# Engineering a nanobody against a DUF4180 protein

The target is a DUF4180 domain-containing protein from Alphaproteobacteria: MSTYTLPAAGPPIATEDDARDVVGDALGQGAELVVIPVERLSPDFFRLGTGLAGAVLQKFTNYRLRVAIVGDISAYAAKSAPLRDFVRESNRRGEVRFLASEAEL

The starting binder is a nanobody (VHH): QVQLQESGGGLVQAGGSLRLSCAASGYSVSLLIVGWYRQAPGKEREFVAAISVDDDTVYADSVKGRFTISRDNAKNTVYLQMNSLKPEDTAVYYCAAIRSSGDRKFYWGQGTQVTVSS

In silico complex, binder last:
Amino acid sequence: MSTYTLPAAGPPIATEDDARDVVGDALGQGAELVVIPVERLSPDFFRLGTGLAGAVLQKFTNYRLRVAIVGDISAYAAKSAPLRDFVRESNRRGEVRFLASEAEL
Amino acid sequence: QVQLQESGGGLVQAGGSLRLSCAASGYSVSLLIVGWYRQAPGKEREFVAAISVDDDTVYADSVKGRFTISRDNAKNTVYLQMNSLKPEDTAVYYCAAIRSSGDRKFYWGQGTQVTVSS
């Protein structure tokens, strides 16, 4: 499986256009899986009412890219039952996974 | 069996324009994710642009603002409009597709030559 891993350092993905740029980079490398460190996501991604998670993740699935979001999201999850439900269902389906570390890939 | 046939390549002066066509057969282009790739002699093939079934588009940085990808479902064809062409755009351009669901096999055309003279 070909994997494109974003570096932890860099600007946050905060808009659909930011996600589109990452998709272009992944397609350019022939990747099937994109690994996104939590640090590279805007905090608004984890506030489901903003719609950012849906908009960003749909860009990846539109091009048949799998996503692994890697890092500690416990502070966000503690404050949001909708986020906990979303993460559980996303992990169950397996196309987008929330993982504590890259070792879980 | 998805089959792709490119056309529209040729020789053009720098600053000029070309439109490439990728005609699909054996499958509806409305159910394909279609991309353009290019390969110059002695170089690795590189991504140019792609269009999803929902008409979302992505572009390589080197072509943003100059190239536009589009789809015409009635003609079962995807286009690449190339404006403000530069000598570094010289390459064989390949159309490639993957189904929007099901297998993840890439289907490739045979390529069309684009040559941009200075």

The site comprises a helical surface, including target Arg20, Leu27, Lys59, Asn62 and Tyr63, together with Arg64 and Glu95 in loops and Arg66 in a strand. The binder's second complementarity-determining region (CDR2) meets target Tyr63, its CDR3 runs past target Arg64, and its CDR1 residue Ile33 touches both. From the framework, binder Phe47 rests against target Gly24, Leu27 and Gly28, while binder Lys64 pairs with target Asp21.

All structures and outcomes here are predictions, and none rests on a measurement. Each candidate is made from the incumbent, the best design so far, and compared with it. Residues are numbered sequentially along each chain, not by an antibody scheme.

## 1. Thr57Val, Ile98Glu and Gly102Ser

With Thr57Val in CDR2 and Ile98Glu and Gly102Ser in CDR3, computed binding goes down. Glu98 gains a salt bridge to target Arg64, but positions 57 and 102 lose their backbone hydrogen bonds, and binder Arg104 loses its salt bridge to target Glu95. The losses appear to outweigh the gains, though no single substitution can be blamed. The starting design remains the incumbent.

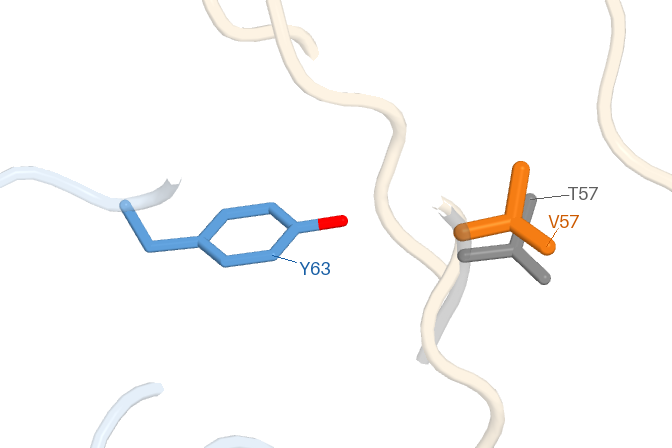
Thr57Val beside target Tyr63, with the old side chain gray, the new one orange and the target blue, as in every close-up. Dashes in these pictures mark polar contacts in a single prediction; a bond that most other predictions lack is treated as absent in the text.

## 2. Phe106Arg

Phe106Arg, in CDR3, gives a better predicted binder. Phenylalanine has no persistent contact with the target, and arginine only grazes target Gly30, so the contacts do not explain the gain. A charged side chain may simply suit the edge of the interface better than an aromatic one. This candidate becomes the incumbent.

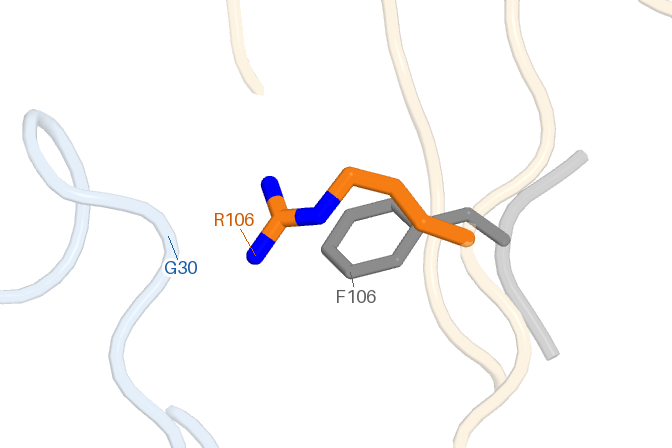
Phe106Arg near target Gly30.

## 3. Ser52Phe, Gly102Tyr and Asp103Tyr

Combining Ser52Phe in CDR2 with Gly102Tyr and Asp103Tyr in CDR3 sends computed binding sharply down. In the incumbent, Ser52 sits against target Asn62 and Tyr63, while residues 102 and 103 lie along target Arg64. The candidate cannot be placed reliably on the target. Crowding by the aromatic rings is plausible, but unconfirmed.

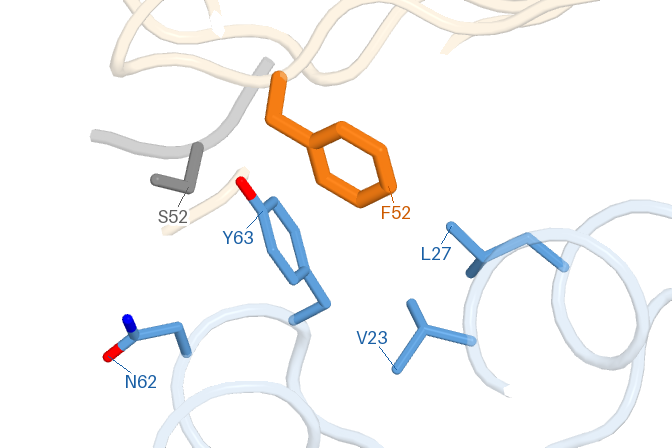
Ser52Phe with target Val23, Leu27, Asn62 and Tyr63.

## 4. Ser52Ala, Arg99Pro and Ser100Ala

With Ser52Ala in CDR2 and Arg99Pro and Ser100Ala in CDR3, computed binding goes up. Ala52 stays against target Tyr63 but leaves target Asn62, which now hydrogen-bonds to binder Asp54. Pro99 preserves the backbone hydrogen bond to target Arg64, and position 100 remains peripheral.

Proline may stiffen the loop, and removing an arginine may help beside a positively charged surface, but this candidate cannot separate the effects. All three substitutions join Phe106Arg in the new incumbent.

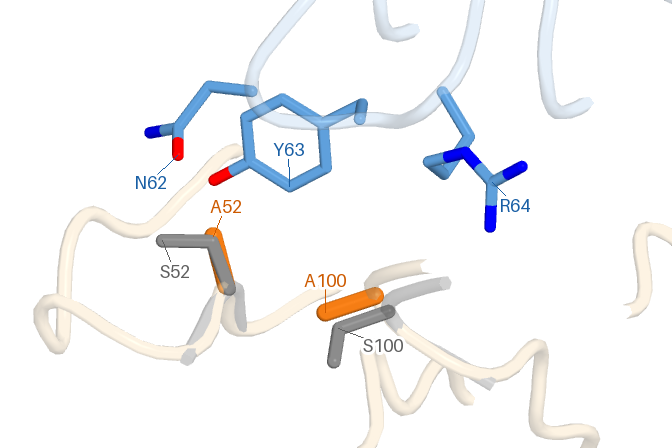
Ser52Ala and Ser100Ala with target Asn62, Tyr63 and Arg64.

## 5. Ala50Phe, Thr57Phe and Ser101Asp

The candidate carrying Ala50Phe and Thr57Phe in CDR2 and Ser101Asp in CDR3 is a much poorer predicted binder. Phe50 reaches target Leu27 as well as Tyr63, Phe57 keeps the backbone hydrogen bond to that tyrosine, and Asp101 only skims target Arg64. These contacts do not account for the drop, although fitting the large rings could strain CDR2.

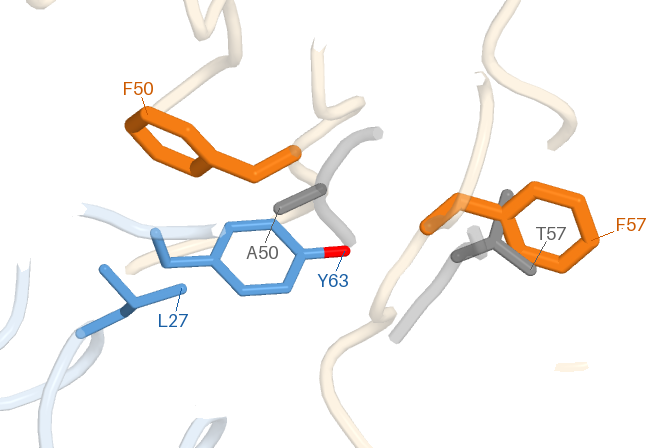
Ala50Phe and Thr57Phe beside target Leu27 and Tyr63.

## 6. Ala52Ser

Ala52Ser restores the original CDR2 residue, and computed binding goes down. Serine again touches target Asn62, while binder Asp54 loses its hydrogen bond to that residue and binder Thr57 loses its backbone bond to target Tyr63. The reversal isolates a benefit of alanine, suggesting that even an added hydroxyl disturbs the neighboring polar contacts. Ala52 stays.

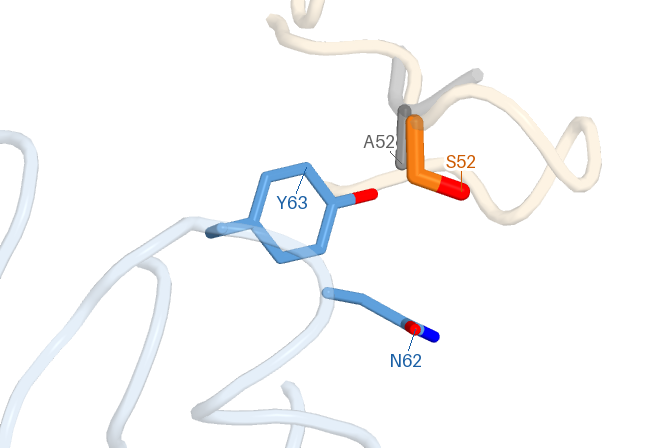
Ala52Ser beside target Asn62 and Tyr63.

## 7. Ala50Val

Ala50Val, in CDR2, yields a poorer predicted binder. Valine retains alanine's contact with target Tyr63 and adds target Leu27, but binder Phe47 loses touch with target Gly24. The branched side chain may shift surfaces that already fit, so extra hydrophobic contact need not be a gain.

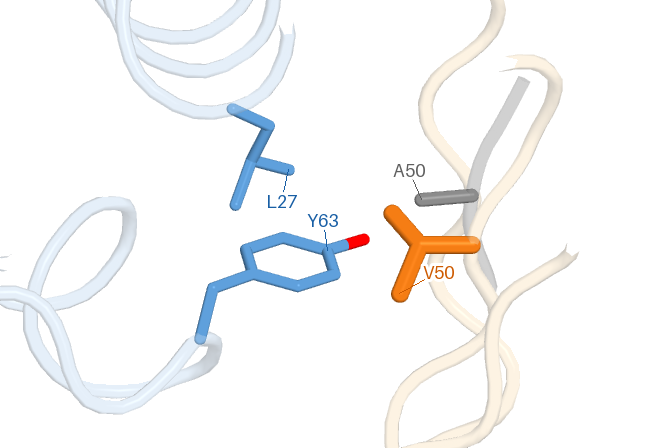
Ala50Val with target Leu27 and Tyr63.

## 8. Ala52Leu, Ile98Gly and Asp103Asn

Computed binding falls steeply when Ala52Leu in CDR2 accompanies Ile98Gly and Asp103Asn in CDR3. Leu52 reaches target Asn62, which again loses its hydrogen bond with binder Asp54. Target Arg64 loses both the packing of binder Ile98 and the backbone bond from Pro99, while position 103 remains marginal. Crowding in one loop and added flexibility in the other could each contribute.

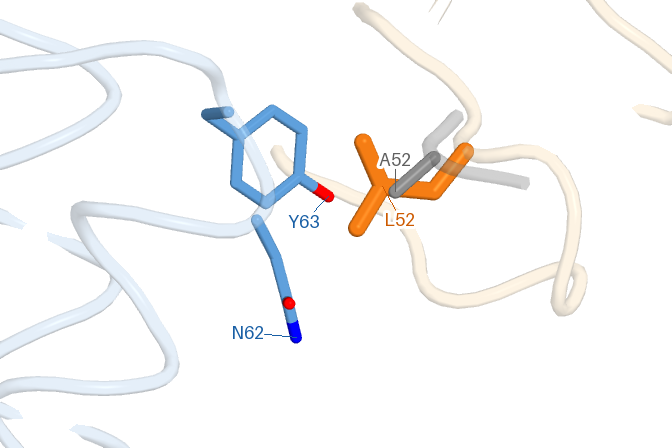
Ala52Leu beside target Asn62 and Tyr63.

## 9. Ala50Leu, Asp54Tyr and Ile98Ser

Ala50Leu and Asp54Tyr in CDR2, with Ile98Ser in CDR3, make a much poorer predicted binder. Leu50 extends to target Leu27, but Tyr54 gives up the hydrogen bond to target Asn62, and Ser98 no longer lies against target Arg64. Serine presumably cannot cover the arginine's aliphatic stem as isoleucine does, though its share of the loss is unknown.

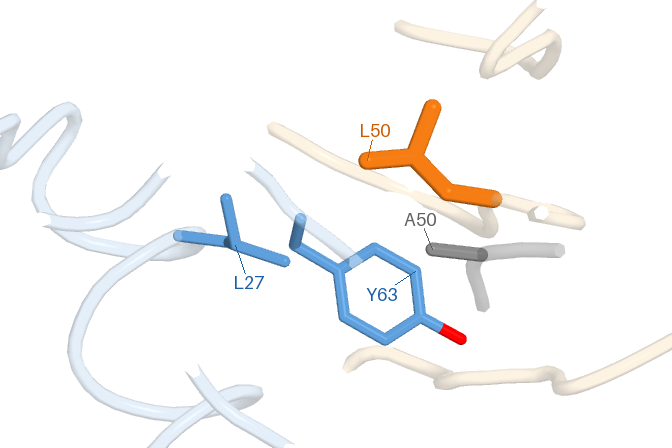
Ala50Leu with target Leu27 and Tyr63.

## 10. Asp56Ala

With Asp56Ala alone in CDR2, computed binding goes far down. Aspartate forms salt bridges with target Arg20 and Lys59, and hydrogen-bonds to target Tyr63 through side chain and backbone. Alanine keeps only the backbone bond. Since no other contacts change, the missing carboxylate is the likely cause.

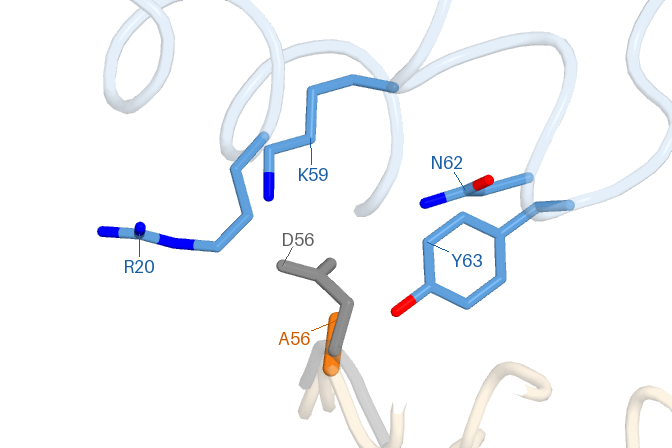
Asp56Ala among target Arg20, Lys59, Asn62 and Tyr63.

## 11. Asp56Tyr

Asp56Tyr, at the same position, produces a far poorer predicted binder. Tyrosine lies against target Arg20, Lys59 and Tyr63 and hydrogen-bonds to target Arg20 and the Glu16 backbone, but the salt bridges are gone. A neutral ring, however well connected, apparently cannot replace a negative charge between basic residues.

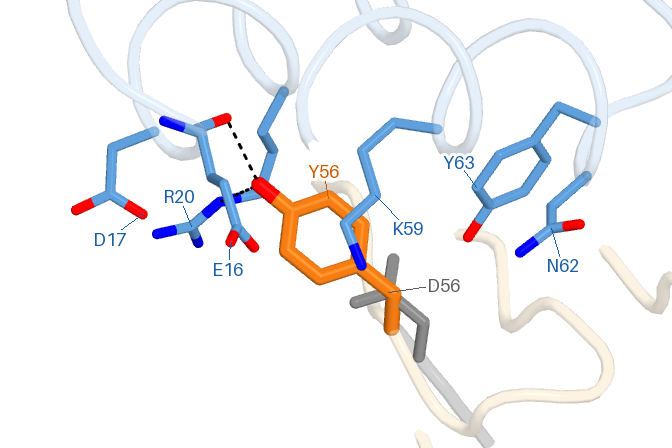
Asp56Tyr with target Glu16, Arg20, Lys59 and Tyr63.

## 12. Ala52Lys, Ala100His and Ser101Phe

Ala52Lys in CDR2, together with Ala100His and Ser101Phe in CDR3, lowers computed binding greatly. The incumbent's Ala52 rests on target Tyr63, whereas residues 100 and 101 only brush target Arg64. No dependable bound arrangement emerges for the candidate, so its contacts cannot show which enlarged side chain is responsible.

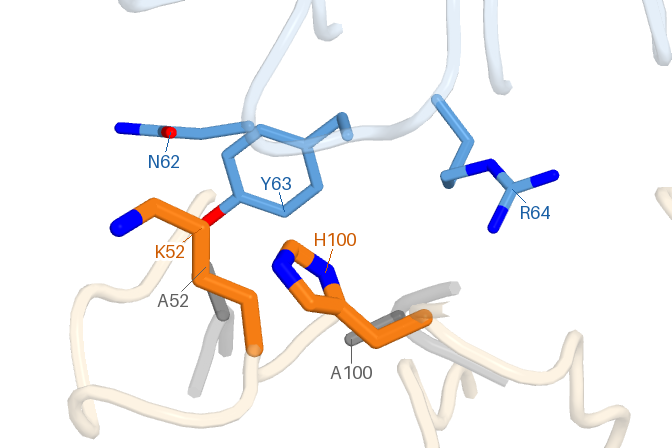
Ala52Lys and Ala100His with target Asn62, Tyr63 and Arg64.

## 13. Asp56Gly

The CDR2 substitution Asp56Gly gives a much poorer predicted binder. Like alanine, glycine keeps the backbone bond to target Tyr63 but forfeits the side-chain hydrogen bond and the salt bridges. Binder Phe47 also parts from target Gly24. The result again points to the value of the aspartate side chain.

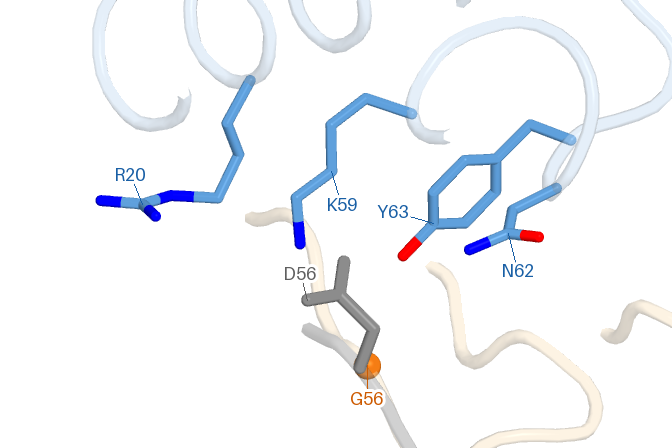
Asp56Gly among target Arg20, Lys59, Asn62 and Tyr63.

## 14. Ile51Trp, Asp54Ser and Asp56Glu

When CDR2 takes Ile51Trp, Asp54Ser and Asp56Glu, computed binding drops sharply. Glu56 keeps the salt bridge to target Lys59 and hydrogen-bonds to target Asn62, but loses the bridge to target Arg20 and the side-chain bond to Tyr63. Neither Trp51 nor Ser54 holds a lasting contact. Glutamate's extra methylene may misplace the charge, although the accompanying substitutions leave this uncertain.

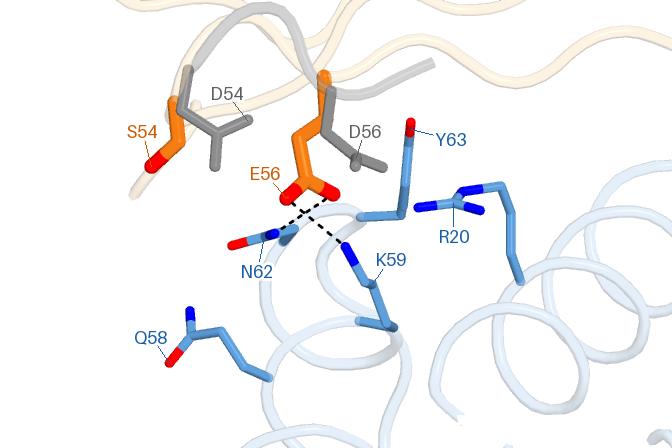
Asp56Glu and Asp54Ser with target Arg20, Lys59, Asn62 and Tyr63.

## 15. Asp54Tyr, Asp56His and Arg104Trp

This candidate joins Asp54Tyr and Asp56His in CDR2 to Arg104Trp in CDR3 and is a far poorer predicted binder. Tyr54 loses the bond to target Asn62, and His56 lacks aspartate's salt bridges. Trp104 leans on target Glu32 and Arg64 but cannot replace arginine's salt bridge to target Glu95. Losing charge pairs in both loops probably outweighs the new packing.

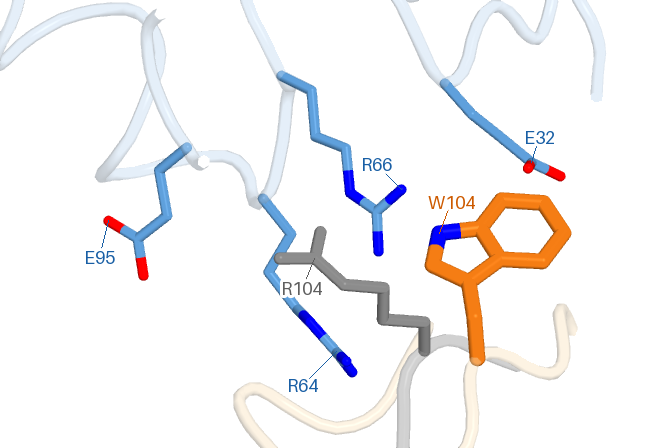
Arg104Trp with target Glu32, Arg64, Arg66 and Glu95.

## 16. Arg104Ser

With Arg104Ser alone in CDR3, computed binding goes down. Arginine pairs with target Glu95, lies along target Arg64 and Arg66, and hydrogen-bonds to the Arg64 backbone. Serine scarcely reaches Arg64. The long side chain's interactions therefore seem to be worth more than the repulsion from nearby positive charges.

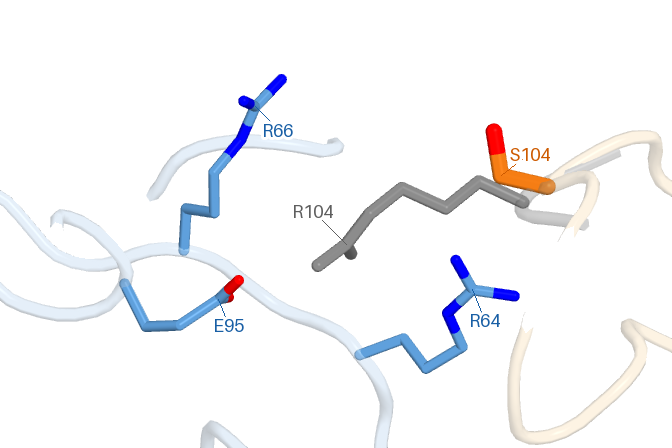
Arg104Ser beside target Arg64, Arg66 and Glu95.

## 17. Ala52Lys

Ala52Lys by itself, in CDR2, makes a much poorer predicted binder. Alanine fits against target Tyr63, whereas the lysine variant has no trustworthy placement. This substitution is thus sufficient for a large loss, without its companions from candidate 12. Its length, or its positive charge near a basic surface, could be the reason.

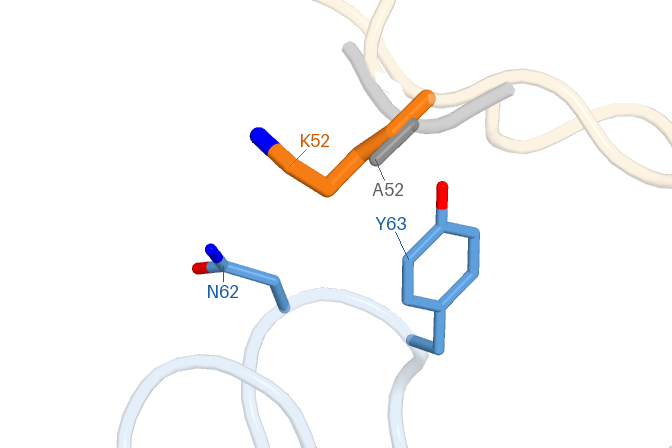
Ala52Lys beside target Asn62 and Tyr63.

## 18. Thr57Ser, Gly102Glu and Arg104Lys

Thr57Ser in CDR2, with Gly102Glu and Arg104Lys in CDR3, takes computed binding far down. Positions 57 and 102 lose their backbone bonds to target Tyr63 and Arg64, respectively. Lys104 retains a positive charge but not the salt bridge to target Glu95. Arginine's reach and flat guanidinium group may matter, though that substitution is not isolated here.

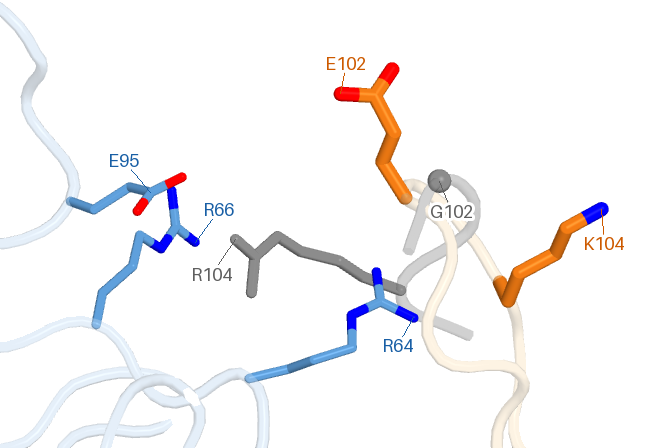
Arg104Lys and Gly102Glu with target Arg64, Arg66 and Glu95.

## 19. Ser101Thr

Ser101Thr, in CDR3, leaves computed binding essentially unchanged. Both residues make only glancing contact with target Arg64, so the added methyl group probably has little to engage or disturb. The incumbent keeps its serine.

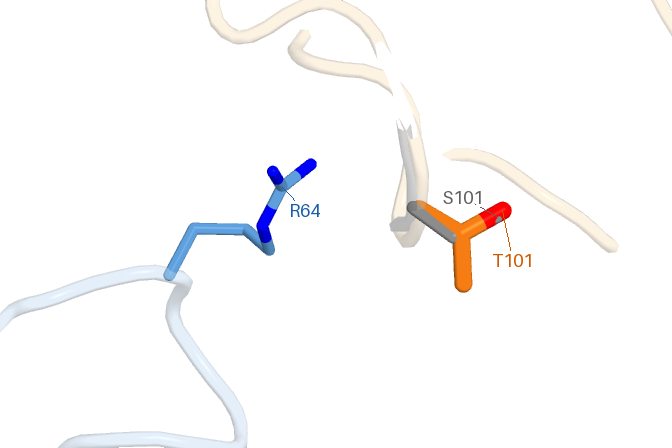
Ser101Thr near target Arg64.

## The final design and the target's preferences

Candidate 4 is the best overall. Carrying Ser52Ala, Arg99Pro, Ser100Ala and Phe106Arg, it is a far better predicted binder than the starting nanobody, and its interface is modelled with confidence.

Its sequence is: QVQLQESGGGLVQAGGSLRLSCAASGYSVSLLIVGWYRQAPGKEREFVAAIAVDDDTVYADSVKGRFTISRDNAKNTVYLQMNSLKPEDTAVYYCAAIPASGDRKRYWGQGTQVTVSS

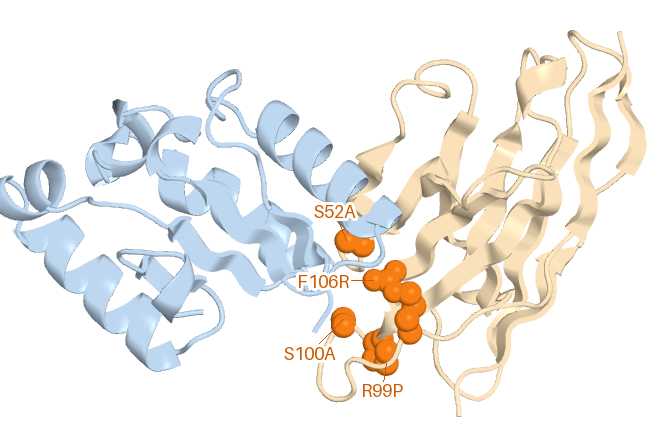
The final complex, with the target pale blue, the binder pale orange and side chains that differ from the start as orange spheres.

The predictions favor a binder that fits closely around target Tyr63 and Arg64 and complements the nearby charges. The clearest preference is aspartate at binder position 56, bridging target Arg20 and Lys59. Alanine is favored at positions 50 and 52, against target Tyr63, and arginine at 104, reaching target Glu95. Arginine also outperforms phenylalanine at 106, for reasons the contacts leave open.

Binder Asp54, Ile98 and the backbone bonds of Thr57, Pro99 and Gly102 appear worth keeping, although these positions change only in combinations. Binder Ile33, Phe47 and Val58 supply hydrophobic packing and Lys64 a salt bridge, but none is varied.

The predictions disfavor larger side chains at 50 and 52, especially lysine at 52, along with removing the carboxylate at 56 or shortening the side chain at 104. On this surface they favor compact packing and well-placed charges over added bulk, even when that bulk makes new contacts.